The starting design is a 126-residue nanobody that sits against several strands and a loop in the lipoyl-binding domain of glycine cleavage system H protein, from Neisseria meningitidis serogroup B.

Target: TITVGITHHAQELLGDIVFVELPEVGANLAAEEQAGVVESVKAASDVYAPIAGEVVAVNEDLPSAPETANSDPYGAGWFFKLK

Starting design: QVQLVESGGGLVQPGGSLRLSCAASGFSSPSYTLTLLGWFRQAPGQGLEAVAAIFVRGGTLYYADSVKGRFTISRDNSKNTLYLQMNSLRAEDTAVYYCAARFRSSTTPGYYVDYWGQGTLVTVSS

This is the structural model for those sequences.
């Protein structure tokens, strides 16, 4: 199981994140397939699956507190999990 | 094809109010989806600052801390118009205000494009 999120560098480039879109649990993603979206007033970007797999979990708290992706990108700011 | 035209700027006394309007056209394209409408400003000698925005996909509103409680962003879809109601204006609000729209390509993954108006000057002075 692999946890997917954005890097510290990516969140610095985006600035304050206001909108996050996550994939559906149960979705089967190809490697490099678009899986989600992050958007700030400064910029917007897609988030991609790093490998092929099934989405087994999404961070249900992240869409309501997207700033967590800025403050804790490698911890509480995780996006989704693949198997 | 996307055009944004701001209006409503001018000279106002501190504590006063102004309402900015942004007339938008050219938004219908099957290849692009609107994701953000917003107001940005640039004071003399300063960088560009985001003031307020509507994130279309989540319906979330953004306001800079410096304007919370004083400014209200709104949109009239029937008139394709974005508004910024500015109350309790301060000298620090003096700037050129720009309307902006961001689109995401439906055909080119990860491609976003921004469109900007020409700007409208707001001066807050005695």
């Amino acid at each position: 199981t692999i946890t997917v999120g954005i890097t510290h560098h990516a969140q610095e480039l985006l600035g304050d994140i206001v909108f996050v879109e996550l994939p559906e649990v149960g979705a089967n993603l190809a490697a490099e397939e678009q899986a989600g979206v992050v958007e700030s007033v400064k910029a917007a970007s897609d988030v991609y699956a790093p490998i092929a797999g099934e989405v087994v979990a999404v961070n249900e708290d992240l869409p309501s507190a997207p700033e967590t992706a800025n403050s804790d990108p490698y911890g509480a700011g995780w996006f989704f999990k693949l198997k | 094809q996307v055009q944004l035209v701001e209006s409503g700027g001018g000279l106002v006394q501190p504590g006063g109010s102004l309402r900015l309007s942004c007339a938008a056209s050219g938004f219908s394209s099957p290849s692009y989806t609107l994701t953000l409408l917003g107001w940005f400003r640039q004071a003399p000698g300063q960088g560009l600052e985001a003031v307020a925005a509507i994130f279309v996909r989540g319906g979330t509103l953004y306001y800079a801390d410096s304007v919370k409680g004083r400014f209200t962003i709104s949109r009239d879809n029937s008139k394709n118009t974005l508004y910024l109601q500015m109350n309790s204006l301060r000298a620090e609000d003096t700037a050129v205000y720009y309307c902006a729209a961001r689109f995401r390509s439906s055909t080119t993954p990860g491609y976003y494009v921004d469109y900007w108006g020409q700007g409208t000057l707001v001066t807050v002075s005695s």

Every structure and outcome here is computed, not measured in an assay. Numbering runs sequentially along each chain, without an antibody scheme, and all replacements are in the binder.

The binder's Ala50, Phe55 and Tyr62 gather around Val41 in the target loop. In CDR3, Arg102 hydrogen-bonds to that loop's backbone and forms a salt bridge with target Glu39, while Arg104, Gly110 and Tyr112 engage target Asp46.

## Design 1

In CDR1, Tyr32 has no lasting target contact and Leu36 grazes target Glu39, Ser40 and Val41. Does Tyr32Asp/Leu36Tyr reduce the predicted hold?

Result: No, it is about the same, and the starting design remains the working design. Tyr36 rests against target Val41. Arg57 gains a salt bridge to target Glu21 while Gly110 loses its bond to target Asp46, perhaps an even trade.

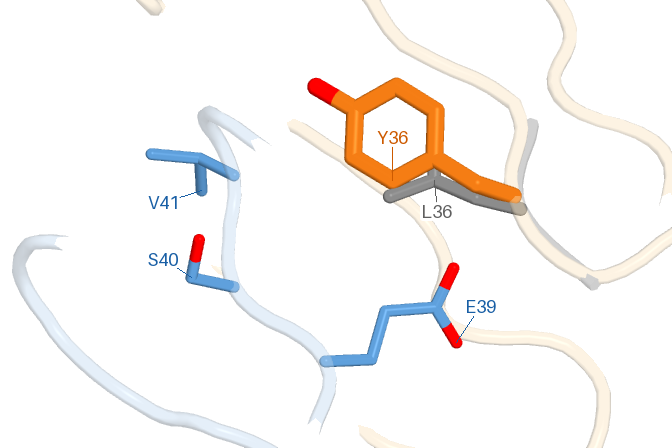
Leu36Tyr beside target Glu39, Ser40 and Val41, with the old side chain gray, the new one orange and target residues blue. Only one of the repeated predictions is pictured each time, with dashes for its possible hydrogen bonds; a bond that most other predictions lack is treated as absent in the text.

## Design 2

Arg57 in CDR2 lies against target Phe19 and, like Arg102, pairs with target Glu39. Is Arg57Trp/Arg102Val predicted to gain affinity?

Result: No, predicted affinity falls sharply, and the pair is dropped. The binder cannot be placed reliably, plausibly because neither hydrophobic side chain can replace a salt bridge.

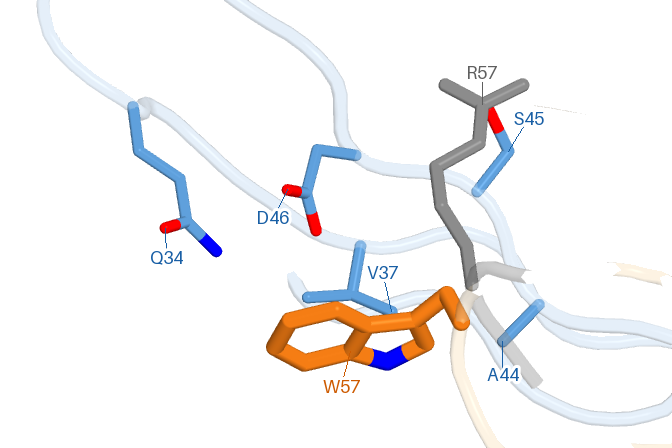
Arg57Trp, with the old binder overlaid on the new pose, near target Gln34, Val37 and Asp46.

## Design 3

Ser28 in CDR1 has no steady partner, while Arg57 touches target Phe19 and Glu39. Does Ser28Asn/Arg57Lys leave the target more firmly bound in the model?

Result: No, about as firmly, so neither is kept. Lys57 still covers target Phe19 and simply moves the salt bridge to Glu21.

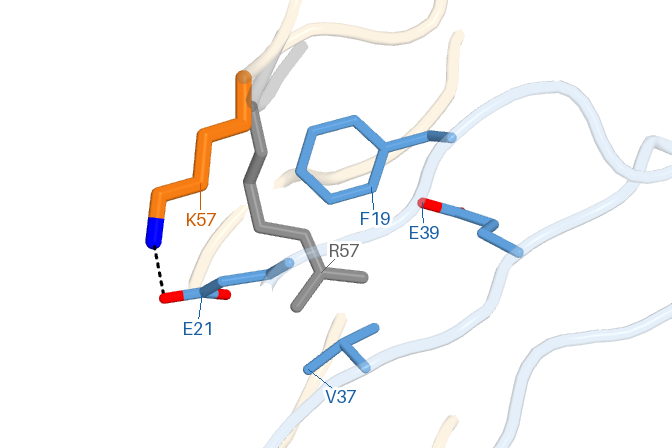
Arg57Lys beside target Phe19, Glu21 and Glu39.

## Design 4

Here the same Arg57 replacement joins changes to two CDR1 serines that lack stable target contacts. How does Ser29Asp/Ser31Asn/Arg57Lys stack up on predicted binding?

Result: Slightly ahead, and it becomes the working design. Lys57 again meets target Phe19 and Glu21, while Asp29 and Asn31 find no steady partners. The contacts don't explain the gain.

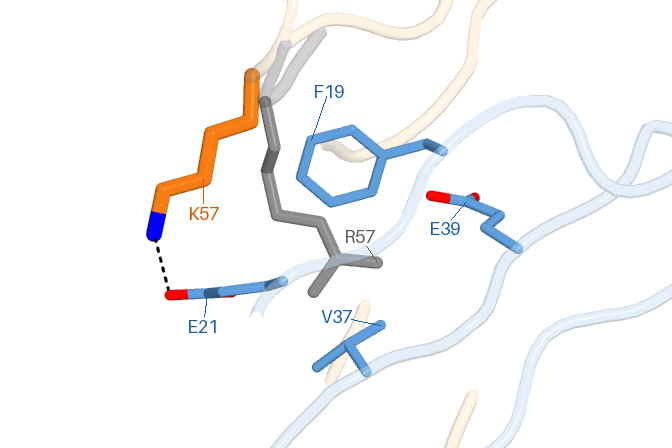
Arg57Lys with target Phe19, Glu21, Val37 and Glu39.

## Design 5

Arg102 grips the target's Glu39 and loop backbone. Tyr112 lies over target Ala44 and Ser45 and hydrogen-bonds to Asp46. What's the predicted binding outcome of Arg102Gln/Tyr112Met?

Result: A large reduction, and the working design stands. No dependable pose emerges. Glutamine lacks arginine's charge and methionine lacks tyrosine's ring and hydroxyl, so either could be responsible.

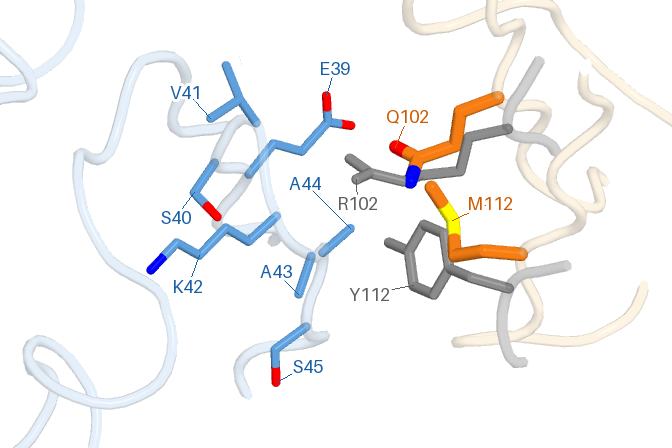
Arg102Gln/Tyr112Met along target residues Glu39 to Ser45.

## Design 6

In CDR3, Pro109 brushes target Asp46 and Tyr48, and the Gly110 backbone bonds to that aspartate. Is Pro109Ile/Gly110His beneficial for modelled engagement?

Result: No, it is strongly detrimental and is discarded. The placement is uncertain, though these particular side chains may disturb the shape of CDR3.

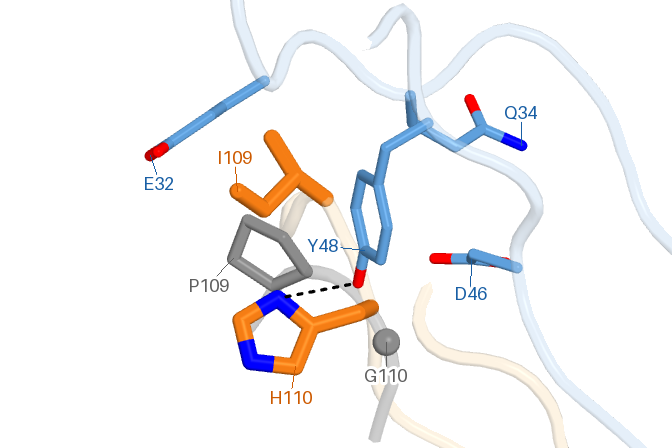
Pro109Ile/Gly110His near target Gln34, Asp46 and Tyr48.

## Design 7

Leu36 skims the target loop, Lys57 contacts target Phe19 and Glu21, and neighboring Gly58 just reaches the same phenylalanine. Does Leu36Ala/Lys57Arg/Gly58Lys reduce the predicted hold?

Result: Yes, greatly, and none is kept. There is no trustworthy pose to inspect. Since the starting design accommodates Arg57, suspicion falls on shrinking residue 36 or losing the flexible glycine.

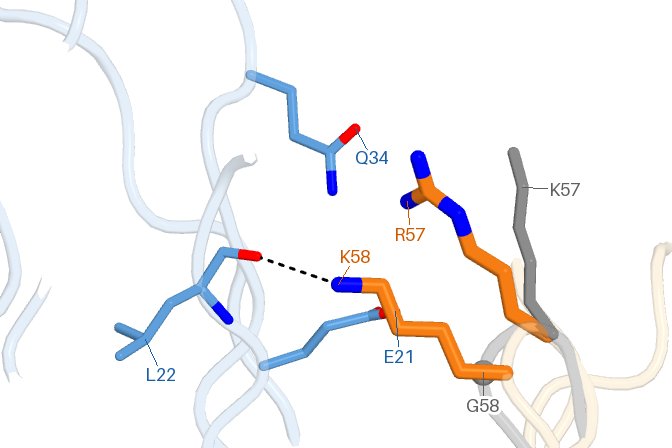
Lys57Arg/Gly58Lys, with the old binder overlaid on the new pose, near target Glu21, Leu22 and Gln34.

## Design 8

Leu36 and Gly58 touch the target only lightly, around its Val41 and Phe19 respectively. Is Leu36Lys/Gly58Leu expected to gain affinity?

Result: No, predicted affinity drops steeply, and the pair is set aside. The binding position is again unresolved. A charge beside hydrophobic target Val41 could be costly, as could a side chain at binder position 58.

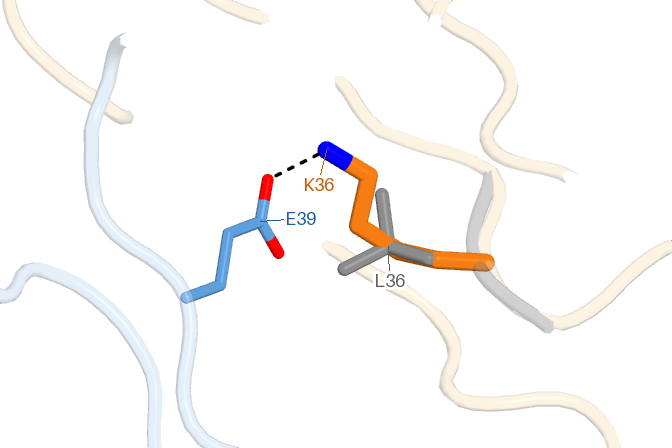
Leu36Lys, with the old binder overlaid on the new pose, near target Glu39.

## Design 9

Leu36 grazes the target loop, while Val56 and Leu61 in CDR2 make no consistent contact. Does Leu36Phe/Val56Ile/Leu61Pro bind more firmly in the model?

Result: No, about as firmly, so nothing carries forward. Phe36 settles against target Val41, and Tyr62 takes over from Thr60 on target Val18, apparently rearranging the packing without net benefit.

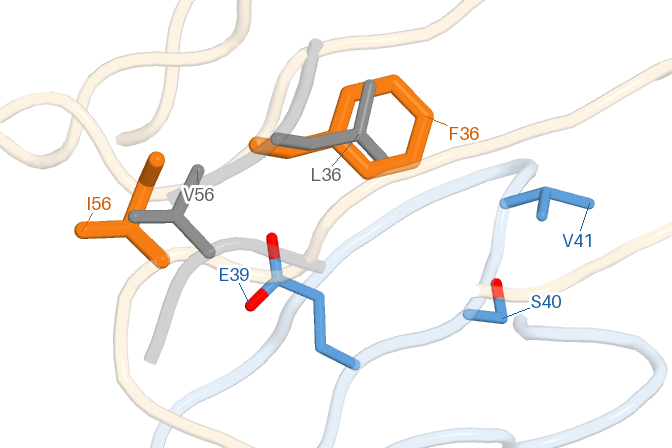
Leu36Phe/Val56Ile with target Glu39, Ser40 and Val41.

## Design 10

Thr60 in CDR2 rests on target Val18, and Thr107 in CDR3 has no regular partner. How does Thr60Ile/Thr107Ile compare on predicted binding?

Result: Ahead, making it the working design. Ile60 spans target Val18 and Phe19, a hydrophobic strand patch that should suit isoleucine better than polar threonine. Ile107 gains no steady contact, so position 60 is the likelier cause, though it is not changed alone.

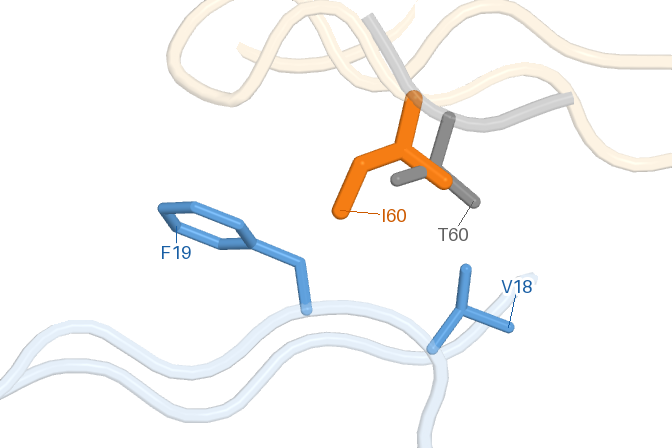
Thr60Ile beside target Val18 and Phe19.

## Design 11

Tyr32 lacks a stable contact, and Lys57 engages target Phe19 and Glu21. What does Tyr32Arg/Lys57Arg do to predicted binding?

Result: No meaningful shift, and the working design stays. Arg32 finds no partner, and Phe55 slips off target Phe19. Arg57 keeps both of lysine's contacts, suggesting that either positive side chain serves.

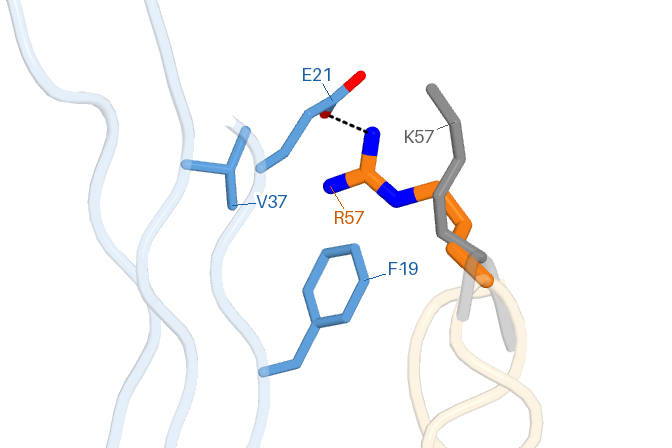
Lys57Arg beside target Phe19, Glu21 and Val37.

## Design 12

Lys57, Ile60 and, marginally, Gly58 all meet target Phe19, with Ile60 also covering target Val18. Can Lys57Arg/Gly58Arg/Ile60Thr be regarded as beneficial for predicted engagement?

Result: No, it is very detrimental and is dropped. Both arginines contact target Phe19, and Arg57 keeps the bridge to target Glu21. However, Thr60 scarcely reaches target Val18, and Phe55 leaves target Phe19. Poorer hydrophobic packing and the lost glycine may outweigh the added contacts.

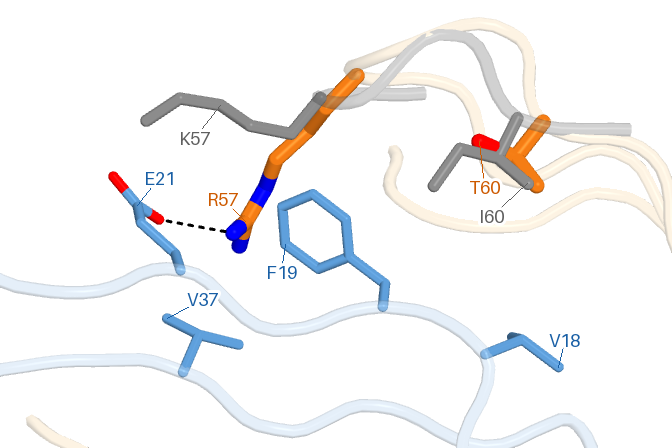
Lys57Arg/Ile60Thr beside target Val18, Phe19 and Glu21.

## Design 13

Neither Asn31 in CDR1 nor Thr108 in CDR3 touches the target consistently. Does Asn31Thr/Thr108Val loosen the predicted hold?

Result: No, it is essentially unaffected, and neither is adopted. The new residues also lack steady contacts, which probably explains the tie.

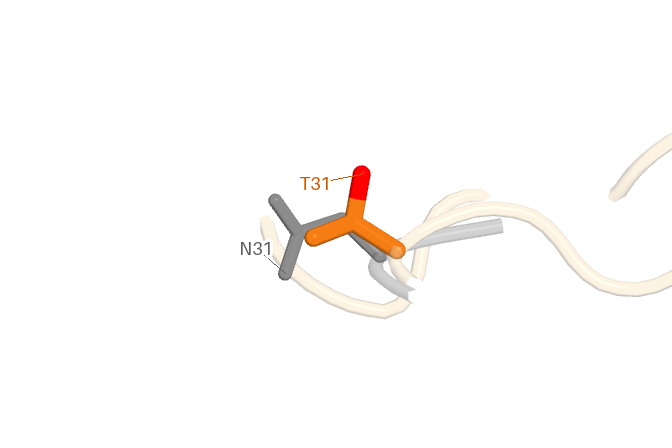
Asn31Thr, with no target residue close enough to draw.

## Design 14

Pro109 now brushes target Tyr48, and Gly110 bonds through its backbone to target Asp46. Is Pro109Phe/Gly110Asn predicted to raise affinity?

Result: No, computed affinity is about level, and the working design stands. Phe109 lies against target Gln34, Asp46 and Tyr48. Asn110 keeps the backbone bond and adds hydrogen bonds to target Ser45 and Asp46. Proline and glycine are thus replaceable here, but the extra contacts bring no evident gain.

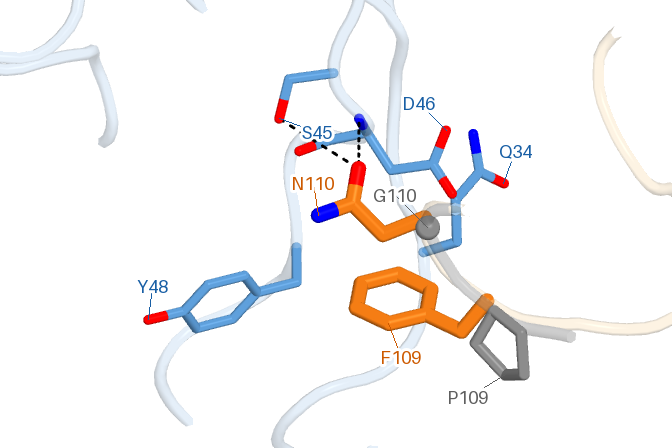
Pro109Phe/Gly110Asn beside target Gln34, Ser45, Asp46 and Tyr48.

## Design 15

Ser28 has no lasting contact, and Leu36 only skims target Glu39 to Val41. Does Ser28Asn/Leu36Phe leave the target more firmly bound in the model?

Result: Yes, slightly, and it becomes the working design. Phe36 presses on target Val41, while Arg102 loses contact with target Ala44. The larger ring may fill the space better, but both replacements also appear in designs that tie, so the credit is uncertain.

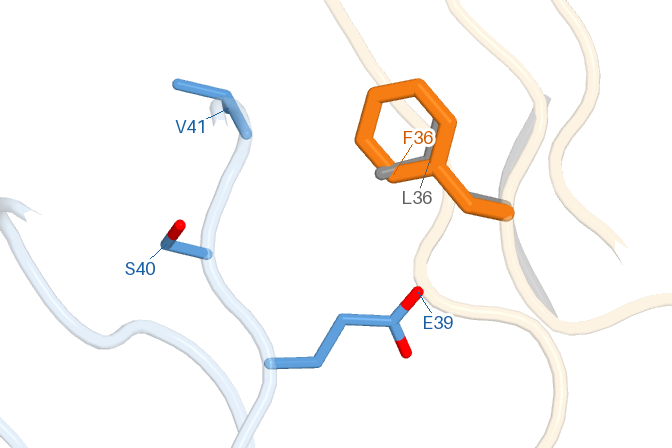
Leu36Phe beside target Glu39, Ser40 and Val41.

## Design 16

In CDR2, Phe55 spans target Val18, Phe19 and Glu39 to Val41, and Tyr62 flanks target Val41. How does Phe55Tyr/Tyr62Ser stack up on predicted binding?

Result: Far behind, so it is not kept. No reliable pose forms. An added hydroxyl may fit poorly at position 55, or small Ser62 may leave target Val41 uncovered.

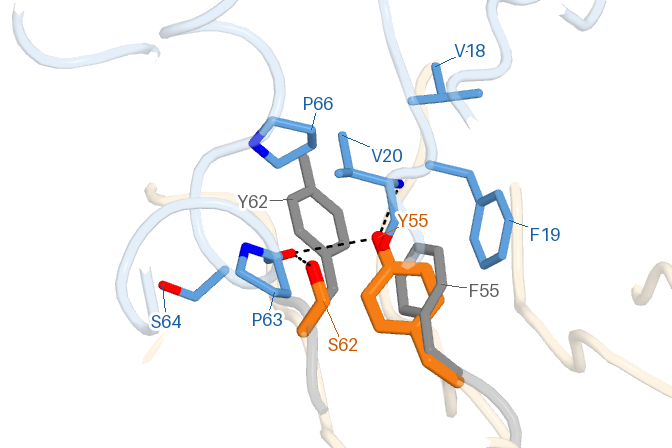
Phe55Tyr/Tyr62Ser, with the old binder overlaid on the new pose, near target Val18, Phe19 and Pro63.

## The final design

Design 15 is the overall best, carrying Ser28Asn/Ser29Asp/Ser31Asn/Leu36Phe/Arg57Lys/Thr60Ile/Thr107Ile. Its predicted binding is far better than the starting design's, with moderate confidence in the modelled interface.

Final design: QVQLVESGGGLVQPGGSLRLSCAASGFNDPNYTLTFLGWFRQAPGQGLEAVAAIFVKGGILYYADSVKGRFTISRDNSKNTLYLQMNSLRAEDTAVYYCAARFRSSITPGYYVDYWGQGTLVTVSS

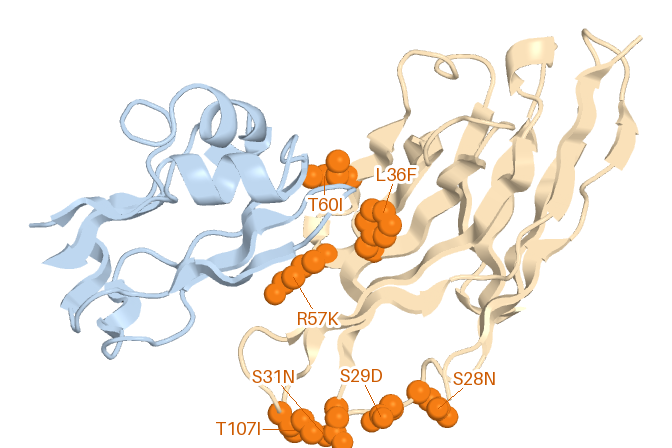
The final complex, with the target pale blue, the binder pale orange and side chains that differ from the start as orange spheres.

## What this target wants

The predictions favor hydrophobic cover for two target patches. Target Val41 is surrounded by the binder's Ala50 and aromatic Phe36, Phe55 and Tyr62, while the target's Val18 and Phe19 patch takes Phe55 and aliphatic Ile60.

They also favor positive and polar partners for the target's acids. Lysine or arginine at binder position 57 meets target Glu21, Arg102 and Thr35 meet target Glu39, and Arg104 and Tyr112 meet target Asp46. The Gly110 backbone ends up bonded to target Tyr48.

On the binder, the predictions argue against replacing Arg102 or Gly58, putting alanine or lysine at position 36, and making Phe55Tyr/Tyr62Ser or Pro109Ile/Gly110His. Each warning comes from combined replacements, so no single change can take all the blame.